Researcher: What is the starting design, and how does it sit on its target, a bacterial nucleotidyltransferase domain-containing protein? These are the sequences.

Target: MTDNEKKNILSKIVERIKNKIDVKEIIVFGSYLKNTAEQDADIDIVVILNETGIANNYKEKFKRKRKVTLLLNDIRKNIPLDILVYSSEEWEKLQQINSSFIKEINMNGLRIA

Starting minibinder: SMLTERQKRELEAEYRRAMRKAERRIRRAGDSAHAEEDARITRAIEEALARGDEDEAYRLGNDVRNPYKQVAVDRVTTKYFDLLA

The two are predicted to dock like this:
Amino acid sequence: MTDNEKKNILSKIVERIKNKIDVKEIIVFGSYLKNTAEQDADIDIVVILNETGIANNYKEKFKRKRKVTLLLNDIRKNIPLDILVYSSEEWEKLQQINSSFIKEINMNGLRIA
Amino acid sequence: SMLTERQKRELEAEYRRAMRKAERRIRRAGDSAHAEEDARITRAIEEALARGDEDEAYRLGNDVRNPYKQVAVDRVTTKYFDLLA
Repeated sequence: MTDNEKKNILSKIVERIKNKIDVKEIIVFGSYLKNTAEQDADIDIVVILNETGIANNYKEKFKRKRKVTLLLNDIRKNIPLDILVYSSEEWEKLQQINSSFIKEINMNGLRIA
Repeated sequence: SMLTERQKRELEAEYRRAMRKAERRIRRAGDSAHAEEDARITRAIEEALARGDEDEAYRLGNDVRNPYKQVAVDRVTTKYFDLLA
């Protein structure tokens, strides 16, 4: 997949999400940004919503995520897509914890919205 | 269970792919957080998937603590509920 094709897919993802959901930030990370020619086409994205509130259990977290994943069904059928969805409050707490995972996103991620 | 045998195999394959990706990321980062507890949980998830108990695998997935592994569990959970729909 060429760099142009990758950018077009990311732009389509951003457009679809922003047209329906009030997002604070969308970050792509992981191997999708690498300049490698292999088919490691997993798209790893974080969607940070403008809404507040901490999901108290996995069912609430998945419900929040479902609002985003339903917008991307056709893309998800063709390209493996790992989507993480957080409220603004949850994202702030994750930044305070600053795990290796969050450090990787902060250092190597690209804000695309 | 509600899934066909083919769907169960697809879910198990998805889990293996997602977890291998997570473990590579953990290794690259030198991330040892929750290693013993998560190893026990992921072993239990694998056993549940092997016996076709996808509901138990889903419940166990909620207890996984390492963020890289949480991404893998989340991807598999998404597929599980897509298959149920």

Modeller: All the structures and effects I describe are a structural model's predictions, plausible but untested by experiment. From binder helix 1, Lys21 forms salt bridges with target Asp42, Asp44 and Asp82, and Arg25 also pairs with target Asp44. Helix 4 runs across target Phe101, Leu84, Tyr58 and Phe62, and helix 3 meets target Tyr58 too. Both chains have a Tyr58 and an Asp82, so the chain matters.

Researcher: The first step is Ala85→Asp, at the binder's C-terminus. What happens?

Modeller: The mutation is predicted to be neutral. Alanine has no lasting contact with the target, while aspartate forms a salt bridge with target Arg66. An ion pair at a mobile chain end may gain little over contact with water. The starting design remains the template, the best design so far, on which the next mutation is made.

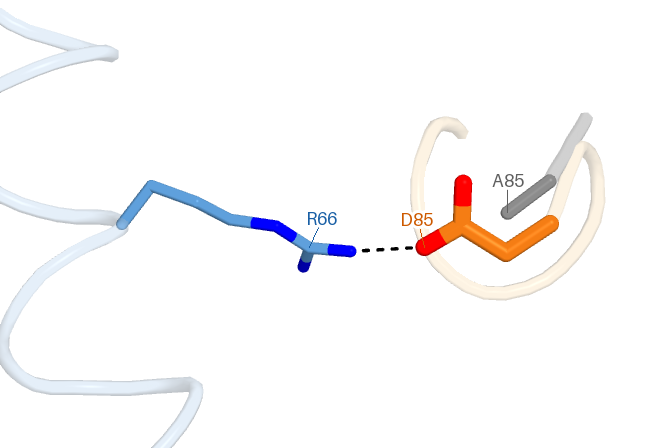
Ala85→Asp beside target Arg66, with the old side chain gray, the new one orange and target residues blue. Here and below, any dashes link polar atoms that lie close in one sampled model; the text goes by what most predictions agree on, which may be fewer bonds.

Researcher: What about binder Tyr58→Met, in helix 3?

Modeller: Computed binding goes up, and Met58 enters the template. Both side chains lie against target Tyr58, but the neighbours rearrange. Binder Asp55 gains a hydrogen bond to that tyrosine and Phe81 packs against it, while Asn62 and Asp74 lose their contacts with it. Flexible methionine may let the target's ring settle more comfortably against the binder.

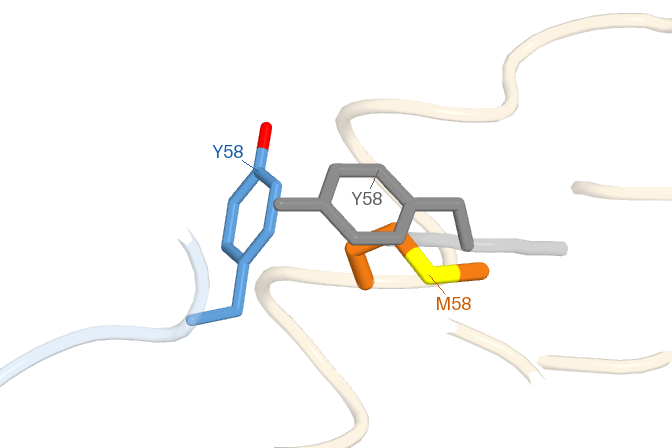
Binder Tyr58→Met beside target Tyr58.

Researcher: And Arg28→Gln, in helix 1?

Modeller: Computed binding holds steady, so the template keeps arginine. Arg28 sits near the similarly positive target Lys34, whereas glutamine makes no consistent contact. Since removing the charge brings no gain, the repulsion is probably weak.

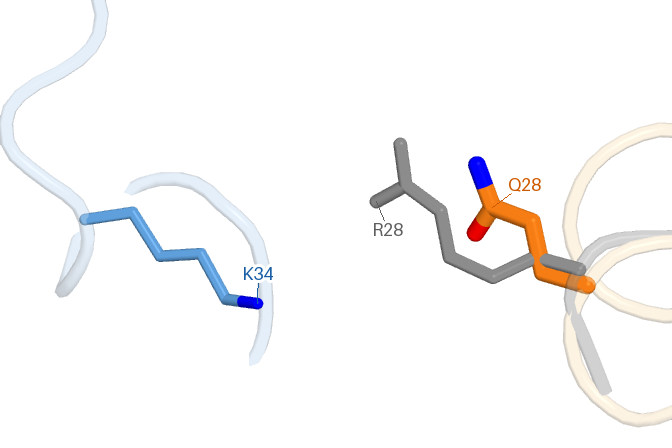
Arg28→Gln with target Lys34.

Researcher: How does Val71→Glu fare, in helix 4?

Modeller: The design is far less likely to bind, by the model, and valine stays. Val71 rests against target Leu84 and Phe101. With glutamate, the binder cannot be placed reliably, so its new contacts are uncertain. The likely problem is the cost of stripping water from a carboxylate to bury it in a hydrophobic patch.

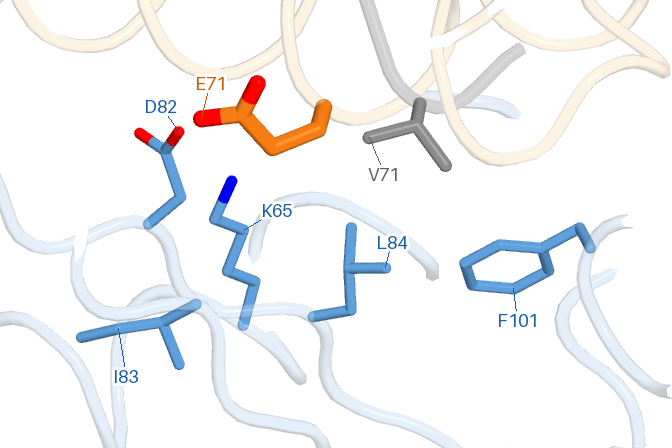
Val71→Glu with target Lys65, Asp82, Ile83, Leu84 and Phe101.

Researcher: What does Ala29→Lys do in helix 1?

Modeller: It is predicted to be deleterious and is not kept. Alanine only grazes target Ser100, and lysine only grazes target Glu104, without forming a salt bridge. Such faint contacts do not explain the decline.

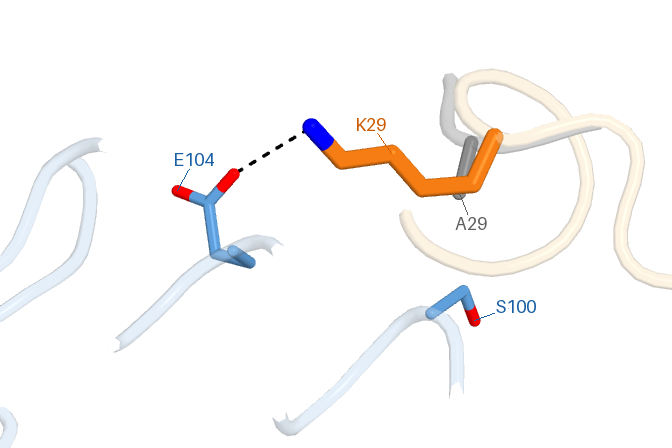
Ala29→Lys near target Ser100 and Glu104.

Researcher: And Phe81→Tyr, toward the end of helix 4?

Modeller: Computed binding goes down, so phenylalanine stays. Either ring packs against target Tyr58 and Phe62, leaving no obvious cause in the contacts. Tyrosine's added hydroxyl may be poorly accommodated at this aromatic patch.

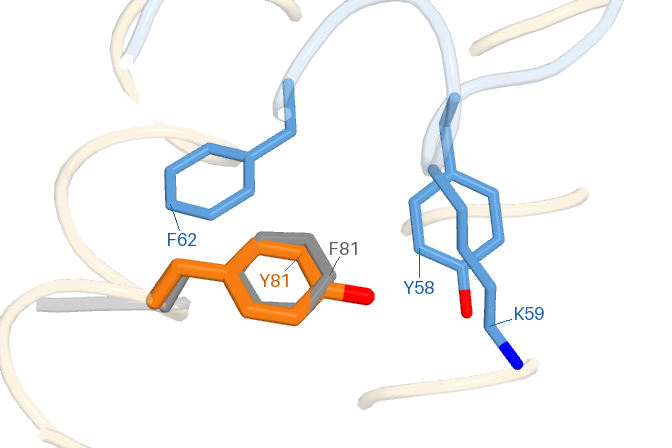
Phe81→Tyr with target Tyr58, Lys59 and Phe62.

Researcher: Back in helix 3, what comes of Met58→Arg?

Modeller: By the model, this design is less likely to bind than the template, which keeps methionine. Arginine fails to maintain methionine's packing against target Tyr58. Binder Asp55 also loses its hydrogen bond to that ring, and binder Asp74 its salt bridge to target Lys65. Some new packing along helix 4 apparently cannot make up for this.

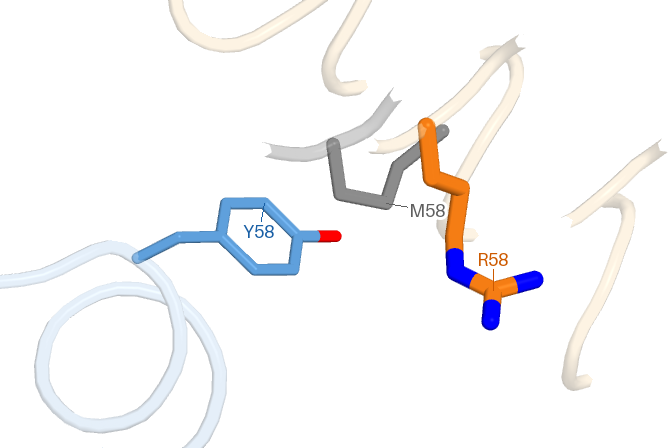
Met58→Arg with target Tyr58.

Researcher: The next step is Arg75→Lys, in helix 4. What does that do?

Modeller: It is predicted to be neutral, and the template is unchanged. Arginine forms a salt bridge with target Asp42, while lysine lies against target Asp82 and pairs with that instead. Trading one acidic partner for another seems an even exchange.

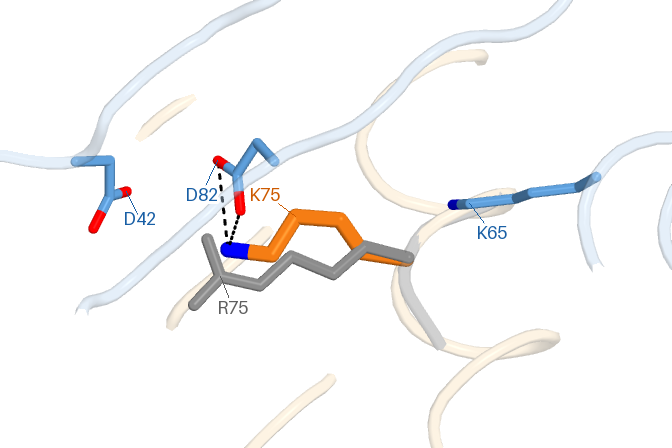
Arg75→Lys with target Asp42, Lys65 and Asp82.

Researcher: What about Phe81→Val?

Modeller: Computed binding goes down, and the mutation is dropped. The small, branched valine still touches target Phe62 but loses phenylalanine's contact with target Tyr58. Among other shifts, binder Asp55 loses its hydrogen bond to that tyrosine. Valine is probably too short to span both rings.

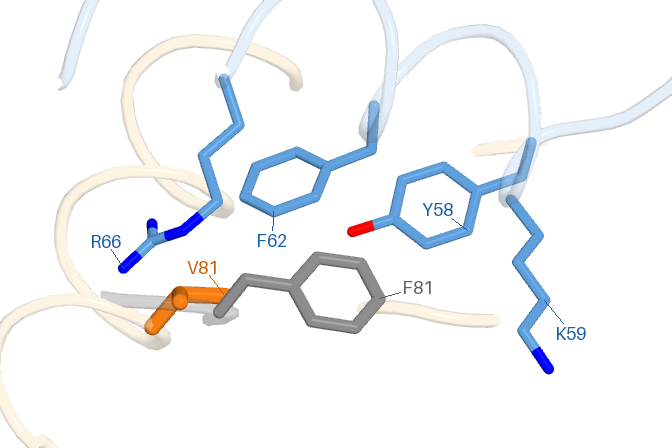
Phe81→Val with target Tyr58, Lys59, Phe62 and Arg66.

Researcher: And Met58→Glu?

Modeller: That is predicted to be strongly deleterious, so methionine remains. Glutamate merely brushes target Tyr58, where methionine packs against it, and the hydrogen bond from binder Asp55 disappears. With both charges faring poorly and tyrosine trailing methionine, the position seems to prefer a flexible, nonpolar side chain.

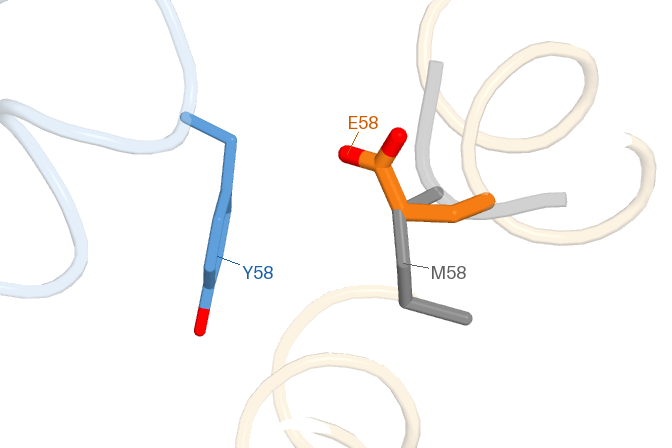
Met58→Glu with target Tyr58.

Researcher: How does Lys21→Ala turn out, in helix 1?

Modeller: Computed binding goes down sharply, and lysine stays. Its amino group forms salt bridges with target Asp42, Asp44 and Asp82, none of which alanine can replace. Farther away, binder Tyr68 loses its hydrogen bond to the backbone of target Ser100, and binder Asp82 its salt bridge to target Arg76. This suggests that a positive charge in the acidic cluster helps position the whole binder.

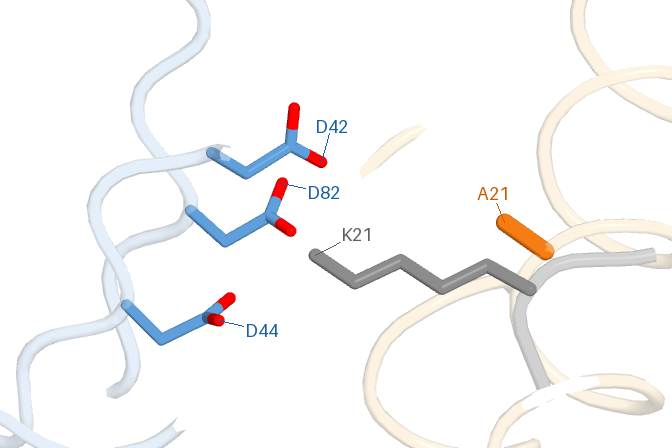
Lys21→Ala with target Asp42, Asp44 and Asp82.

Researcher: And Arg28→Ala, on the same helix?

Modeller: The design is about as likely to bind as the template, by the model, and does not replace it. Like glutamine, alanine removes the positive charge near target Lys34 and finds no partner of its own. Three quite different side chains fare alike here, so the position probably contributes little.

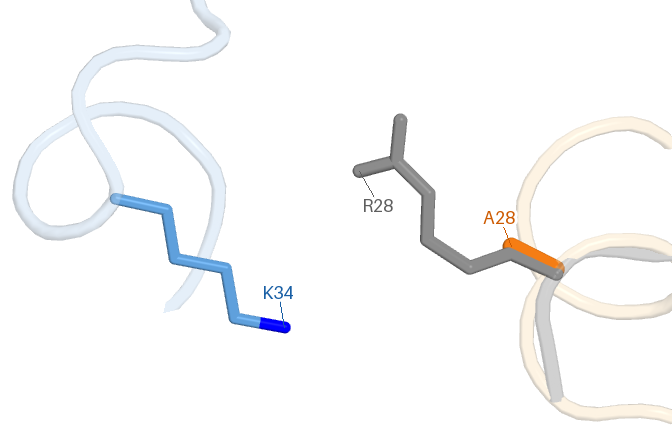
Arg28→Ala with target Lys34.

Researcher: What is the effect of Asp55→Trp, in helix 3?

Modeller: It is predicted to be deleterious, so aspartate stays. Asp55 hydrogen-bonds to target Tyr58, while tryptophan, for all its surface, makes no stable contact. Binder Met58 also comes off that tyrosine, and binder Asp74 and Thr78 lose target Lys65, although some packing appears elsewhere. The lost hydrogen bond, the added bulk or both may be responsible.

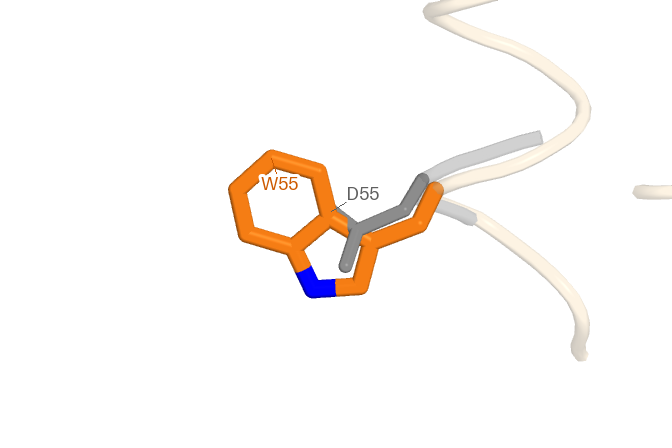
Asp55→Trp, with the old binder laid onto the new pose and no target residue close enough to draw.

Researcher: What about Phe81→Leu?

Modeller: The model makes this design less likely to bind, and the template stands. Like valine, leucine keeps target Phe62 but misses target Tyr58, and the hydrogen bond from binder Asp55 is lost. Together with the tyrosine result, this suggests that the site needs the reach of an aromatic ring without a polar tip.

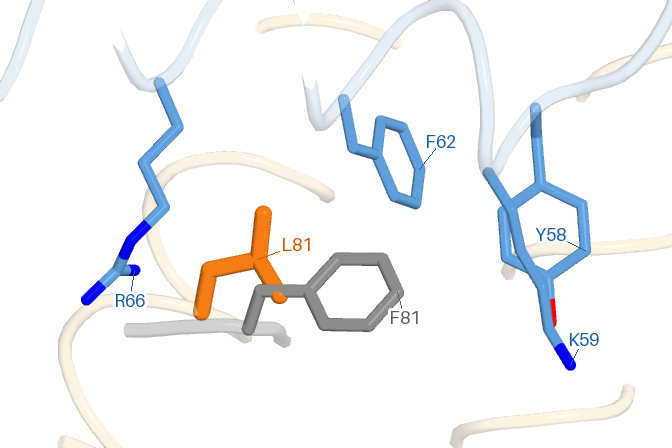
Phe81→Leu with target Tyr58, Lys59, Phe62 and Arg66.

Researcher: And Arg75→Gln?

Modeller: This mutation is predicted to be beneficial, and Gln75 joins Met58 in the template. In place of arginine's salt bridge to target Asp42, glutamine packs against target Asp82 and hydrogen-bonds to target Lys65 and the backbone of target Ile83. Its amide can both donate and accept hydrogen bonds, whereas arginine and lysine side chains only donate, which may explain its advantage. Binder Arg17 also gains a salt bridge to target Asp82, though binder Glu14 now brings a negative charge near that same residue.

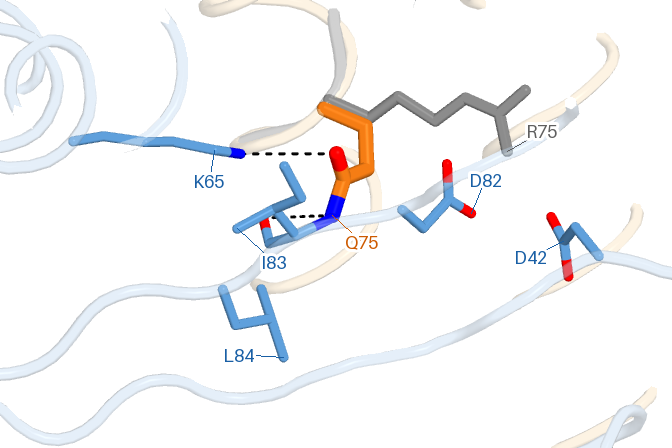
Arg75→Gln with target Asp42, Lys65, Asp82, Ile83 and Leu84.

Researcher: What does Thr77→Val do in helix 4?

Modeller: Computed binding goes down steeply from the new template, so threonine stays. The two side chains are similar in shape, and both pack against target Tyr58. However, binder Gln75 loses its hydrogen bond to the backbone of target Ile83, and binder Arg28 moves away from target Lys34. Replacing a hydroxyl with a methyl may shift how the binder sits, though the contacts hardly account for so large a drop.

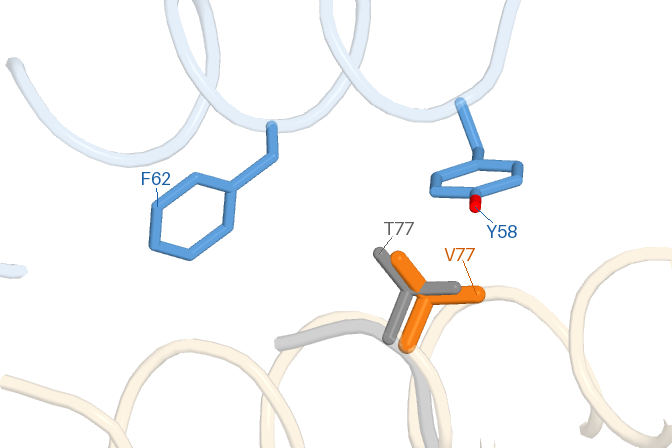
Thr77→Val with target Tyr58 and Phe62.

Researcher: And Pro67→Asp, early in helix 4?

Modeller: By the model, the design is much less likely to bind, and proline is retained. Proline rests against target Ser99 and Phe101. Aspartate still touches the serine and adds a hydrogen bond to it, but loses the phenylalanine. That bond is probably a poor substitute for nonpolar packing, and proline's rigidity may matter as well.

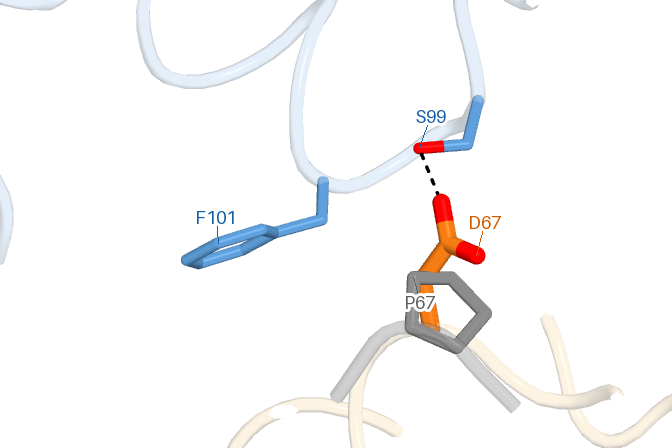
Pro67→Asp with target Ser99 and Phe101.

Researcher: Which design comes out best overall?

Modeller: The one carrying Tyr58→Met and Arg75→Gln. By the model it is far more likely to bind than the starting design, and its interface is predicted with confidence.

Its sequence is: SMLTERQKRELEAEYRRAMRKAERRIRRAGDSAHAEEDARITRAIEEALARGDEDEAMRLGNDVRNPYKQVAVDQVTTKYFDLLA

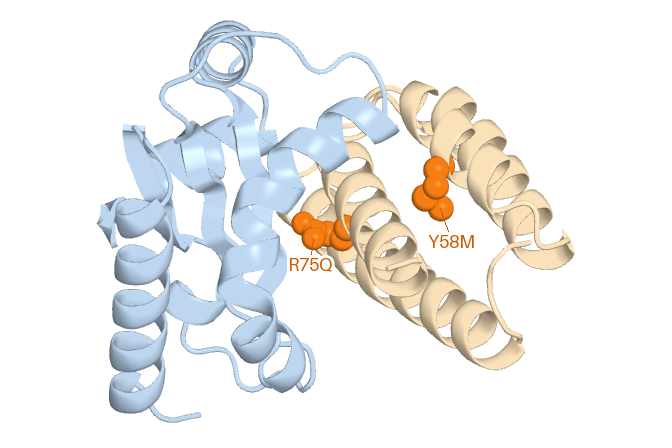
The whole final complex, with the target pale blue, the binder pale orange and the side chains from Tyr58→Met and Arg75→Gln as orange spheres.

Researcher: So what does this target want from a binder?

Modeller: The predictions favor a positive charge in the cluster of target Asp42, Asp44 and Asp82, supplied by binder Lys21 with Arg17 and Arg25 alongside. They favor nonpolar Pro67 and Val71 against target Phe101. Around target Tyr58, they prefer flexible Met58, a hydrogen bond from Asp55, threonine at binder position 77, and Phe81, whose ring also reaches target Phe62. At binder position 75, they favor a neutral amide that links target Lys65 and the Ile83 backbone.

Binder positions 28 and 85 appear indifferent to the mutations tried. The changes to avoid in the binder, on these predictions, are removing Lys21, putting a charge at 58 or an acid at 67 or 71, and shrinking or hydroxylating Phe81, along with lysine at 29, tryptophan at 55 and valine at 77.